# Reshaping a nanobody against a Lamiales proteinase inhibitor

The target was a proteinase inhibitor from Lamiales: MSEPTWLPYPPCASSICMSSECCGLGKYETIWPGLLGKAAEEARAVILKGNPHVGVVIVPKDGGITDDFCCNRVWVFVDENNRVRRVPKVG

The starting nanobody, numbered sequentially rather than by an antibody scheme, was: QLQLVESGGGLVQAGGSLRLSCTASGSIGDSGWFRQGPGKEREFVAYIYVARRKTYYADSVKGRFTISRDNAKNTLYLQMNSLKSEDTAVYYCAAEDLERDIYDAVWGKGTRVTVSS

This is the structural model for those sequences.
């Protein structure tokens, strides 16, 4: 397989990269199981350290998300106590 | 409501082995094991990312613990070998409920593992 012809972390409109496998050619973390139950700001710091090409979007308990996939985005779902309630992943 | 029940904990000598089971009342997605030692915060042990068929381990357990699952039985396993006193903890399973939209991880009640020297 040749190298991808898109940017390493394509935005949400990329039809070529629809999963975390092609995000940055596997160079950086794309899933953070150790953050389940951690405070949201701790989670943000760890994610940004592990992958310098993503932004973190905090989703409150009653918040929604968009129906797309972005290599440069990590949704961090939190509970009423601002603690991570789902393992964060690029998407 | 999805329920998770851990079993298989107990007292074991250092260097020994133990296999934990987590039986789910329904279909689960990404799932894993966590533990809480005396006076410590809960920490990640092992996790399965189903979409990528990948497993992840905390550095402290790599090479000693193996996570696996049996989808037909809705059961998650943790095989723990070469146990050390620092592995003493209550072990919890956690899983994503596949029958709900966006939701909290569901946790089991835990099973106690004590490793004696």

All structures and binding outcomes described here were computer predictions, not measurements.

## The tyrosines around target I31

Trial 1, Y49->D, left predicted affinity about the same, and the starting design remained the current lead. Binder Y49 had rested against target I31 and K89, whereas the shorter aspartate reached only I31. The aromatic ring and its contact with the lysine therefore appeared dispensable.

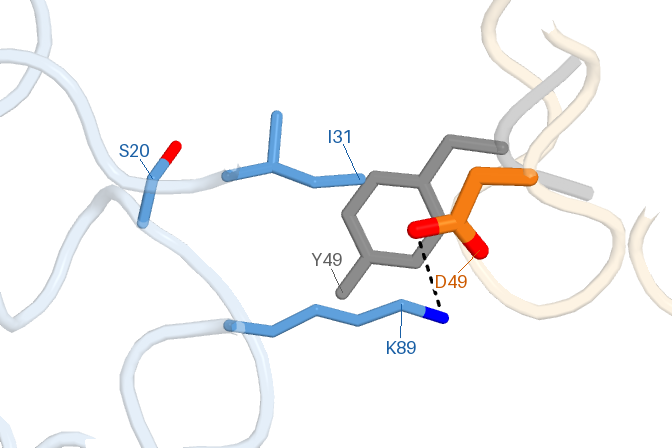
Y49->D, with the old side chain in gray, the new one in orange, and target S20, I31 and K89 in blue. In every panel, a dashed line is a polar contact in that particular model; some don't hold up in repeat predictions, and the text doesn't count them.

In trial 2, D30->R + Y47->A + Y49->T, predicted affinity decreased sharply. Binder D30 had formed a salt bridge with target K89, Y47 had covered target I31, P33 and V87, and Y49 had touched I31 and K89. The variant could not be placed reliably on the target, so its contacts were unknown. Bringing a positive charge toward a lysine and removing a ring from a nonpolar patch were both plausible causes.

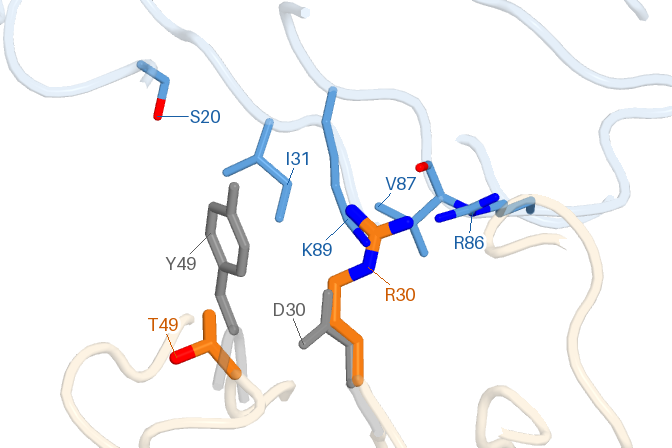
D30->R and Y49->T overlaid on the earlier pose, near target I31, V87 and K89.

Trial 3 tested Y56->F and produced no appreciable shift in predicted binding. Binder Y56 had lain against target I31, and phenylalanine kept that contact while also touching P33. The tyrosine hydroxyl seemed to contribute little, but the added contact brought no clear benefit, and the change was not kept.

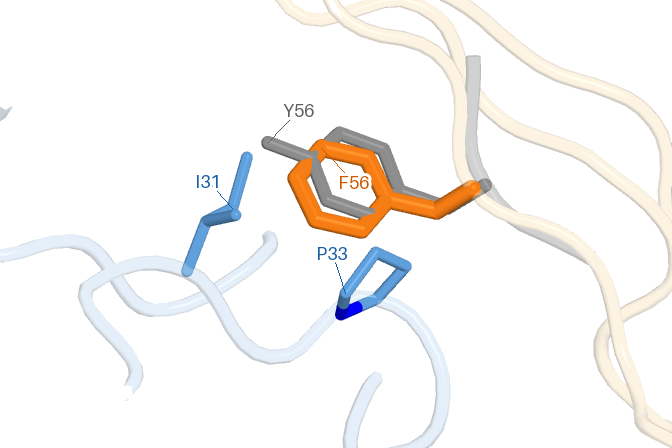
Y56->F beside target I31 and P33.

Trial 4, Y56->I + E96->W + A105->E, was predicted to diminish binding. In the current lead, binder Y56 touched target I31, E96 formed salt bridges with target R86 and K89, and A105 sat against target L36 with a backbone hydrogen bond to R85. No dependable arrangement emerged for the variant. Tryptophan could not have replaced the salt bridges, although either of the other changes might also have contributed.

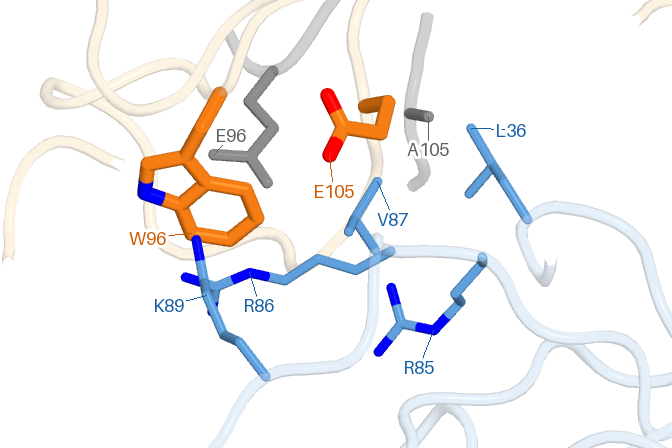
A105->E and E96->W with target L36, R85, R86 and K89.

Predicted affinity decreased with D30->W + Y49->H + Y56->W in trial 5. These changes removed the binder acid paired with target K89 and replaced two rings that had touched target I31. The new geometry was uncertain, so the lost charge and the bulk of two tryptophans remained only possible explanations.

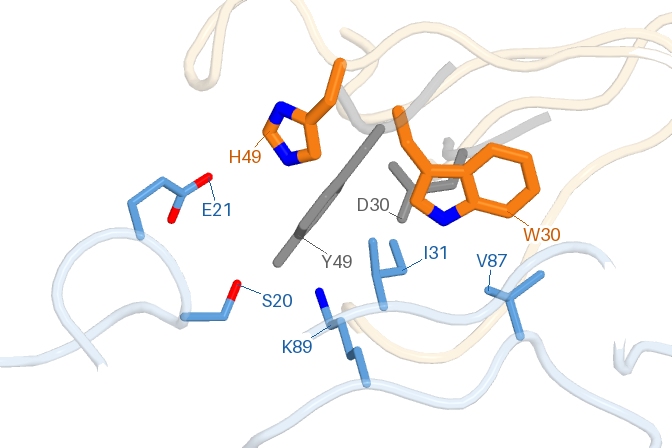
Y49->H and D30->W near target S20, I31 and K89.

Trial 6 combined Y47->K + Y49->L + R52->H and was predicted to diminish binding greatly. Besides replacing two tyrosines on target I31, it removed binder R52, which had hydrogen-bonded to target S20 and leaned on E21. The modelled complex was too uncertain to interpret. A charged lysine probably suited the nonpolar surface beneath binder position 47 poorly, but its effect was not isolated.

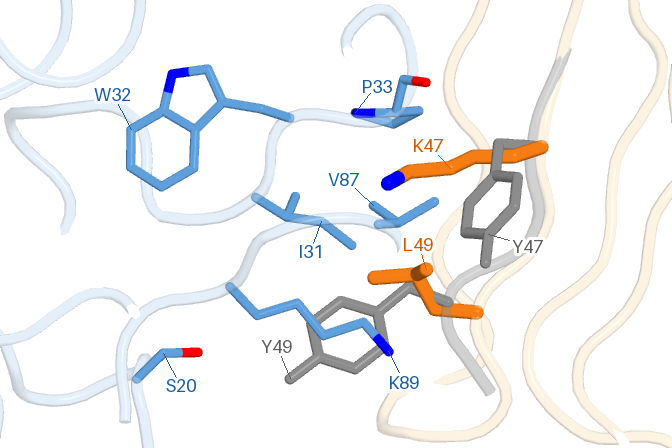
Y47->K and Y49->L overlaid on the earlier pose, with target I31, P33, V87 and K89.

With Y47->F + Y56->F + E96->L, trial 7 gave a large decrease in predicted affinity. The new contacts could not be assigned. Because Y56->F alone had been neutral, suspicion fell on the loss of the binder Y47 hydroxyl, the loss of the salt bridges from binder E96 to target R86 and K89, or both. Keeping aromatic rings was not sufficient in this combination.

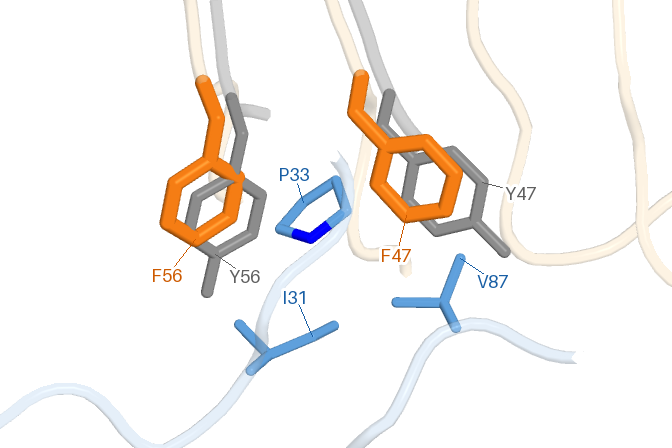
Y47->F and Y56->F with target I31, P33 and V87.

Trial 8 made the single change Y47->D, and predicted affinity decreased steeply. No trustworthy placement was found, but here the loss could be traced to one position. The binder tyrosine had spread a broad ring over target I31, P33 and V87. Aspartate, being short and costly to strip of water, was probably unable to cover that nonpolar patch. The starting design was still the current lead.

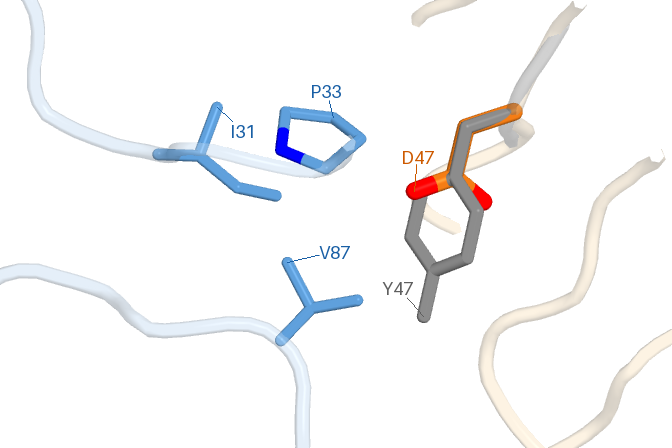
Y47->D overlaid on the earlier pose, against target I31, P33 and V87.

## The CDR3 loop along target R85 and R86

Trial 9, A105->Q, was predicted to boost binding, and the variant became the current lead. Binder A105, late in the third complementarity-determining region (CDR3), had touched target L36 and made a backbone-to-backbone hydrogen bond with R85. Glutamine preserved both and extended to target R86. The longer side chain's extra packing apparently outweighed the accompanying loss of the salt bridge between binder E96 and target R86.

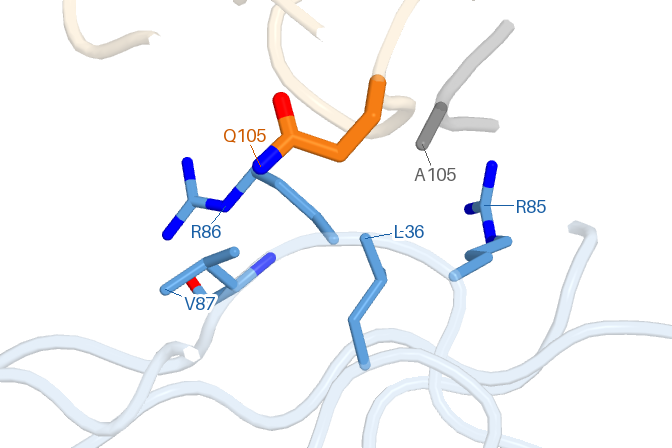
A105->Q among target L36, R85, R86 and V87.

Y103->V, in trial 10, left predicted affinity essentially level and was not carried forward. Binder Y103 had lain against target I65 and F77. The smaller valine kept F77, gave up I65 and met target R85 and R86 instead, so one set of contacts may have compensated for the other.

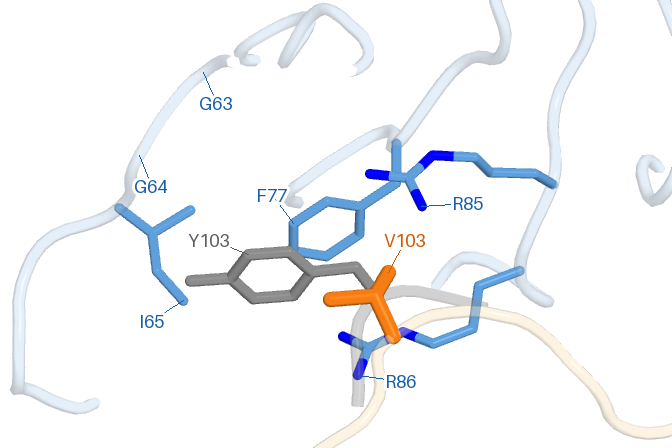
Y103->V with target I65, F77, R85 and R86.

Trial 11 introduced D104->E, with little effect on predicted binding. Either acid at this binder position lay along target R85 and formed a salt bridge with it, suggesting that the pairing tolerated an extra methylene group. A backbone hydrogen bond also appeared between binder Y103 and target R85, without evident benefit. The current lead kept D104.

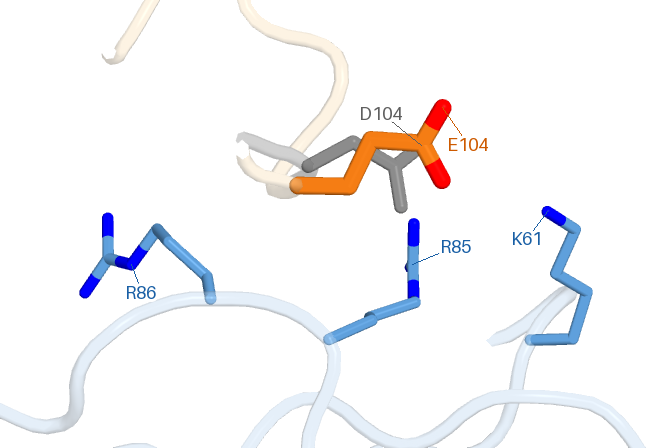
D104->E near target K61, R85 and R86.

In trial 12, Y47->A + E96->R + Y103->H, predicted affinity decreased markedly. Binder Y47 had covered the patch around target P33, E96 had paired with target K89 and touched R86, and Y103 had met target I65 and F77. The variant had no reliable bound structure. Uncovering the patch and placing arginine among basic residues were both likely liabilities, though their shares could not be separated.

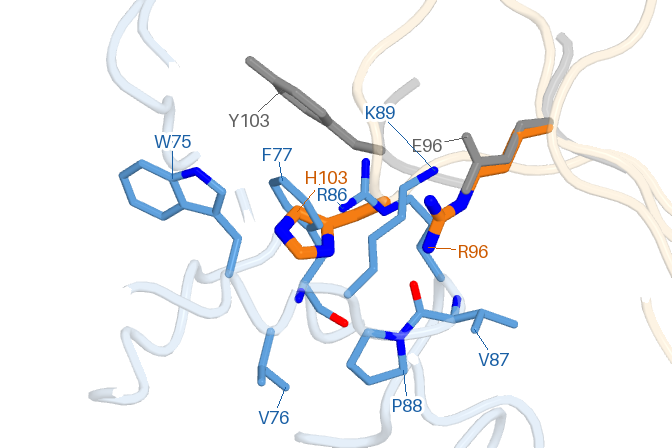
Y103->H and E96->R overlaid on the earlier pose, with target F77, R86 and K89.

Trial 13, E96->D + I102->T + D104->E, was predicted to diminish binding. Binder D96 formed salt bridges with both target R86 and K89, and E104 added target K61 to its pairing with R85. The backbone hydrogen bond at binder position 102 moved from target R86 to R85, while binder D101 gained a salt bridge to R86 and Y103 a backbone hydrogen bond to R85. These contacts did not explain the decrease, a reminder that a richer polar network need not mean higher predicted affinity.

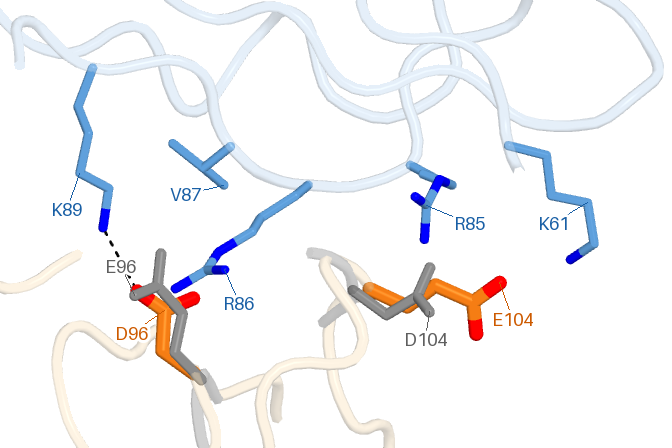
D104->E and E96->D with target K61, R85, R86 and K89.

Y47->R + E96->D + D104->G brought a large decrease in predicted affinity in trial 14. The variant's position on the target was unresolved. Arginine put a charge where binder Y47 had met nonpolar residues, aspartate shortened the acid facing target K89, and glycine removed the side chain paired with target R85. Any of these could have contributed, and the trial 9 design stayed the current lead.

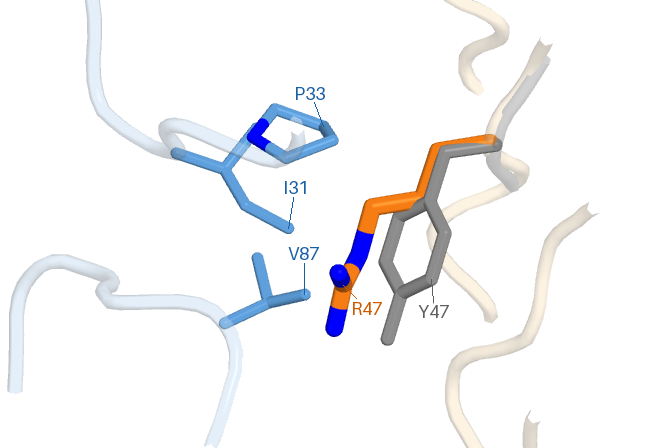
Y47->R overlaid on the earlier pose, beside target I31, P33 and V87.

## The surface spanning target I31, L36 and V87

Trial 15 combined Y49->E + K54->R + D104->E, and predicted affinity increased, making this variant the current lead. Binder E49 still touched target I31 but lacked the hydrogen bond to S20 that Y49 had made in the preceding lead. Neither residue at binder position 54 held a steady contact, and E104 kept the salt bridge to target R85. Binder I102 and Y103 gained backbone hydrogen bonds to R85, which may have seated the loop better, but no single change could be credited.

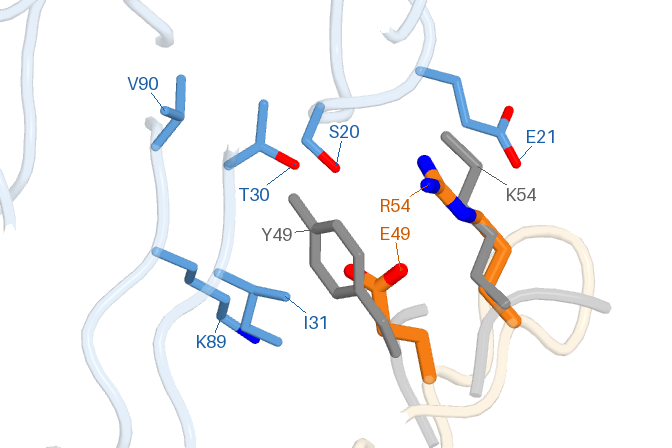
Y49->E and K54->R near target S20, E21, I31 and K89.

Trial 16, R54->K + E104->D + Q105->A, was predicted to diminish binding and was set aside. In the current lead, binder Q105 touched target L36, R86 and V87 and hydrogen-bonded to the V87 backbone. Alanine retained only L36 and the backbone bond to R85. Binder D104 still paired with target R85, and K54 merely grazed target E21.

Elsewhere, binder I102 lost its bond to target R85 and Y103 left target I65 and F77, although binder R42 gained a backbone hydrogen bond to target K38. The result agreed with trial 9 in favoring a longer residue at 105, without isolating that effect.

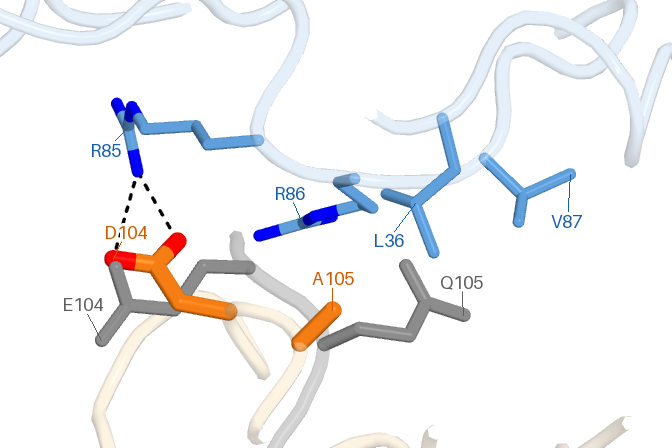
Q105->A and E104->D with target L36, R85, R86 and V87.

With Q105->M in trial 17, predicted affinity increased, and the variant became the current lead. Methionine kept the contacts with target L36, R86 and V87 and the backbone bond to R85, while giving up glutamine's hydrogen bond to V87. The two side chains have similar reach, but methionine is nonpolar. It probably better matched a site lined by leucine, valine and the aliphatic stem of an arginine.

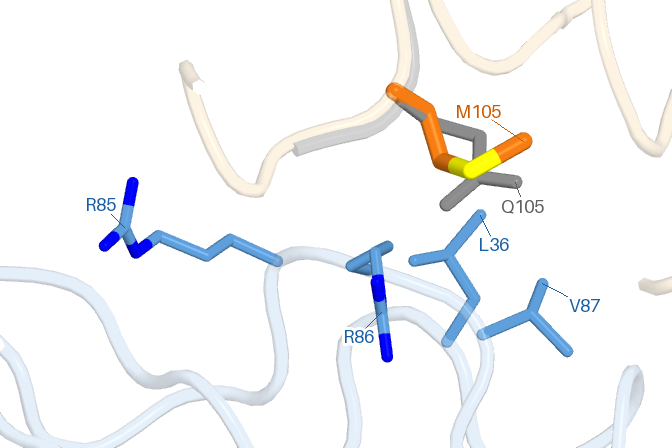
Q105->M among target L36, R85, R86 and V87.

Trial 18, Y103->D + E104->Y + M105->E, was predicted to diminish binding severely. Binder D103 kept target F77 and gained a salt bridge with R85, but lost I65. Binder Y104 touched R85 without pairing with its charge, E105 no longer reached target R86 or V87, and I102 lost its backbone bond to R85. Moving the acid one position along the loop apparently could not make up for the reduced packing.

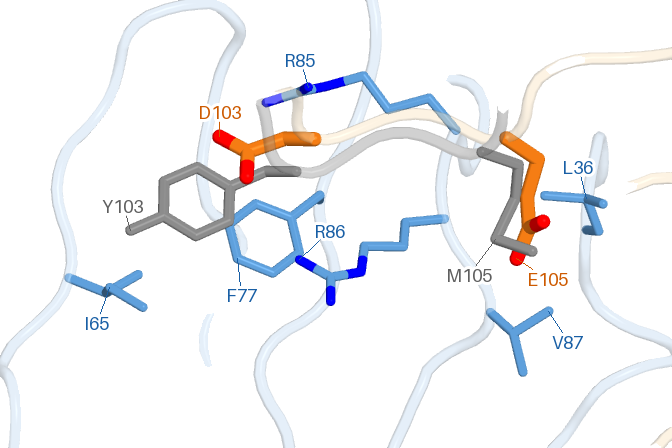
Y103->D and M105->E with target L36, I65, F77, R85, R86 and V87.

In trial 19, Y47->V, predicted affinity decreased, and the change was not kept. Valine touched only target P33, where the binder tyrosine had also covered I31 and V87. A new contact between binder E96 and target R86 did not offset this. The penalty was milder than that of aspartate in the starting design, suggesting that nonpolar character helped but that the patch also called for a broad side chain.

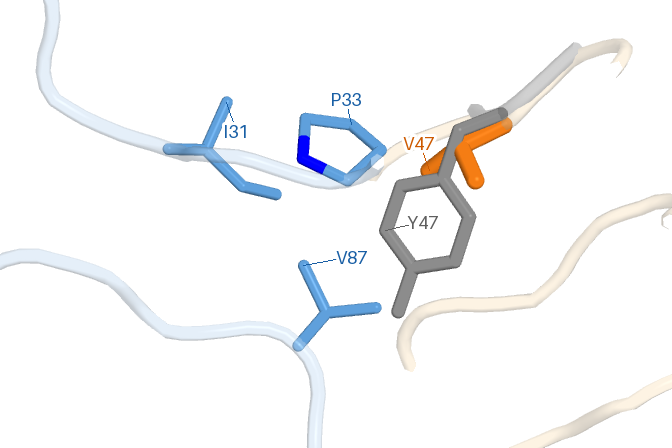
Y47->V against target I31, P33 and V87.

## The interface as a whole

The best design was that of trial 17, which carried Y49->E + K54->R + D104->E + A105->M and had a far higher predicted affinity than the starting nanobody. Its interface was modelled with confidence.

Its sequence was: QLQLVESGGGLVQAGGSLRLSCTASGSIGDSGWFRQGPGKEREFVAYIEVARRRTYYADSVKGRFTISRDNAKNTLYLQMNSLKSEDTAVYYCAAEDLERDIYEMVWGKGTRVTVSS

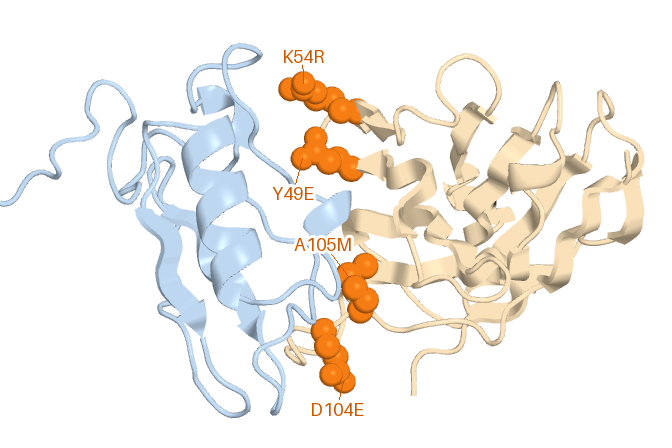
The final complex, with the target in pale blue, the binder in pale orange, and side chains that differ from the start as orange spheres.

The predictions favored a binder that covered the target's nonpolar surfaces and met its basic residues with acids. The clearest preferences were tyrosine at binder position 47, spanning target I31, P33 and V87, and a long, uncharged side chain at 105, reaching target L36, R86 and V87. At 105, methionine was preferred to glutamine, and glutamine to alanine.

Binder D30 and E96 paired with target K89, and either acid at 104 paired with target R85. Every variant that removed one of these acids had lower predicted affinity, though always alongside other changes. Backbone hydrogen bonds from binder positions 102, 103 and 105 also held target R85. Binder F34 and W107 on target L36, and binder F44 on target P33 and G34, added packing but were never varied. Binder positions 49, 56 and 103 were more permissive, accepting an acid, phenylalanine and valine, respectively.

The predictions argued most directly against a small or charged residue at binder position 47 and, more tentatively, against glutamate at 105 or the loss of the acids facing target R85 and K89.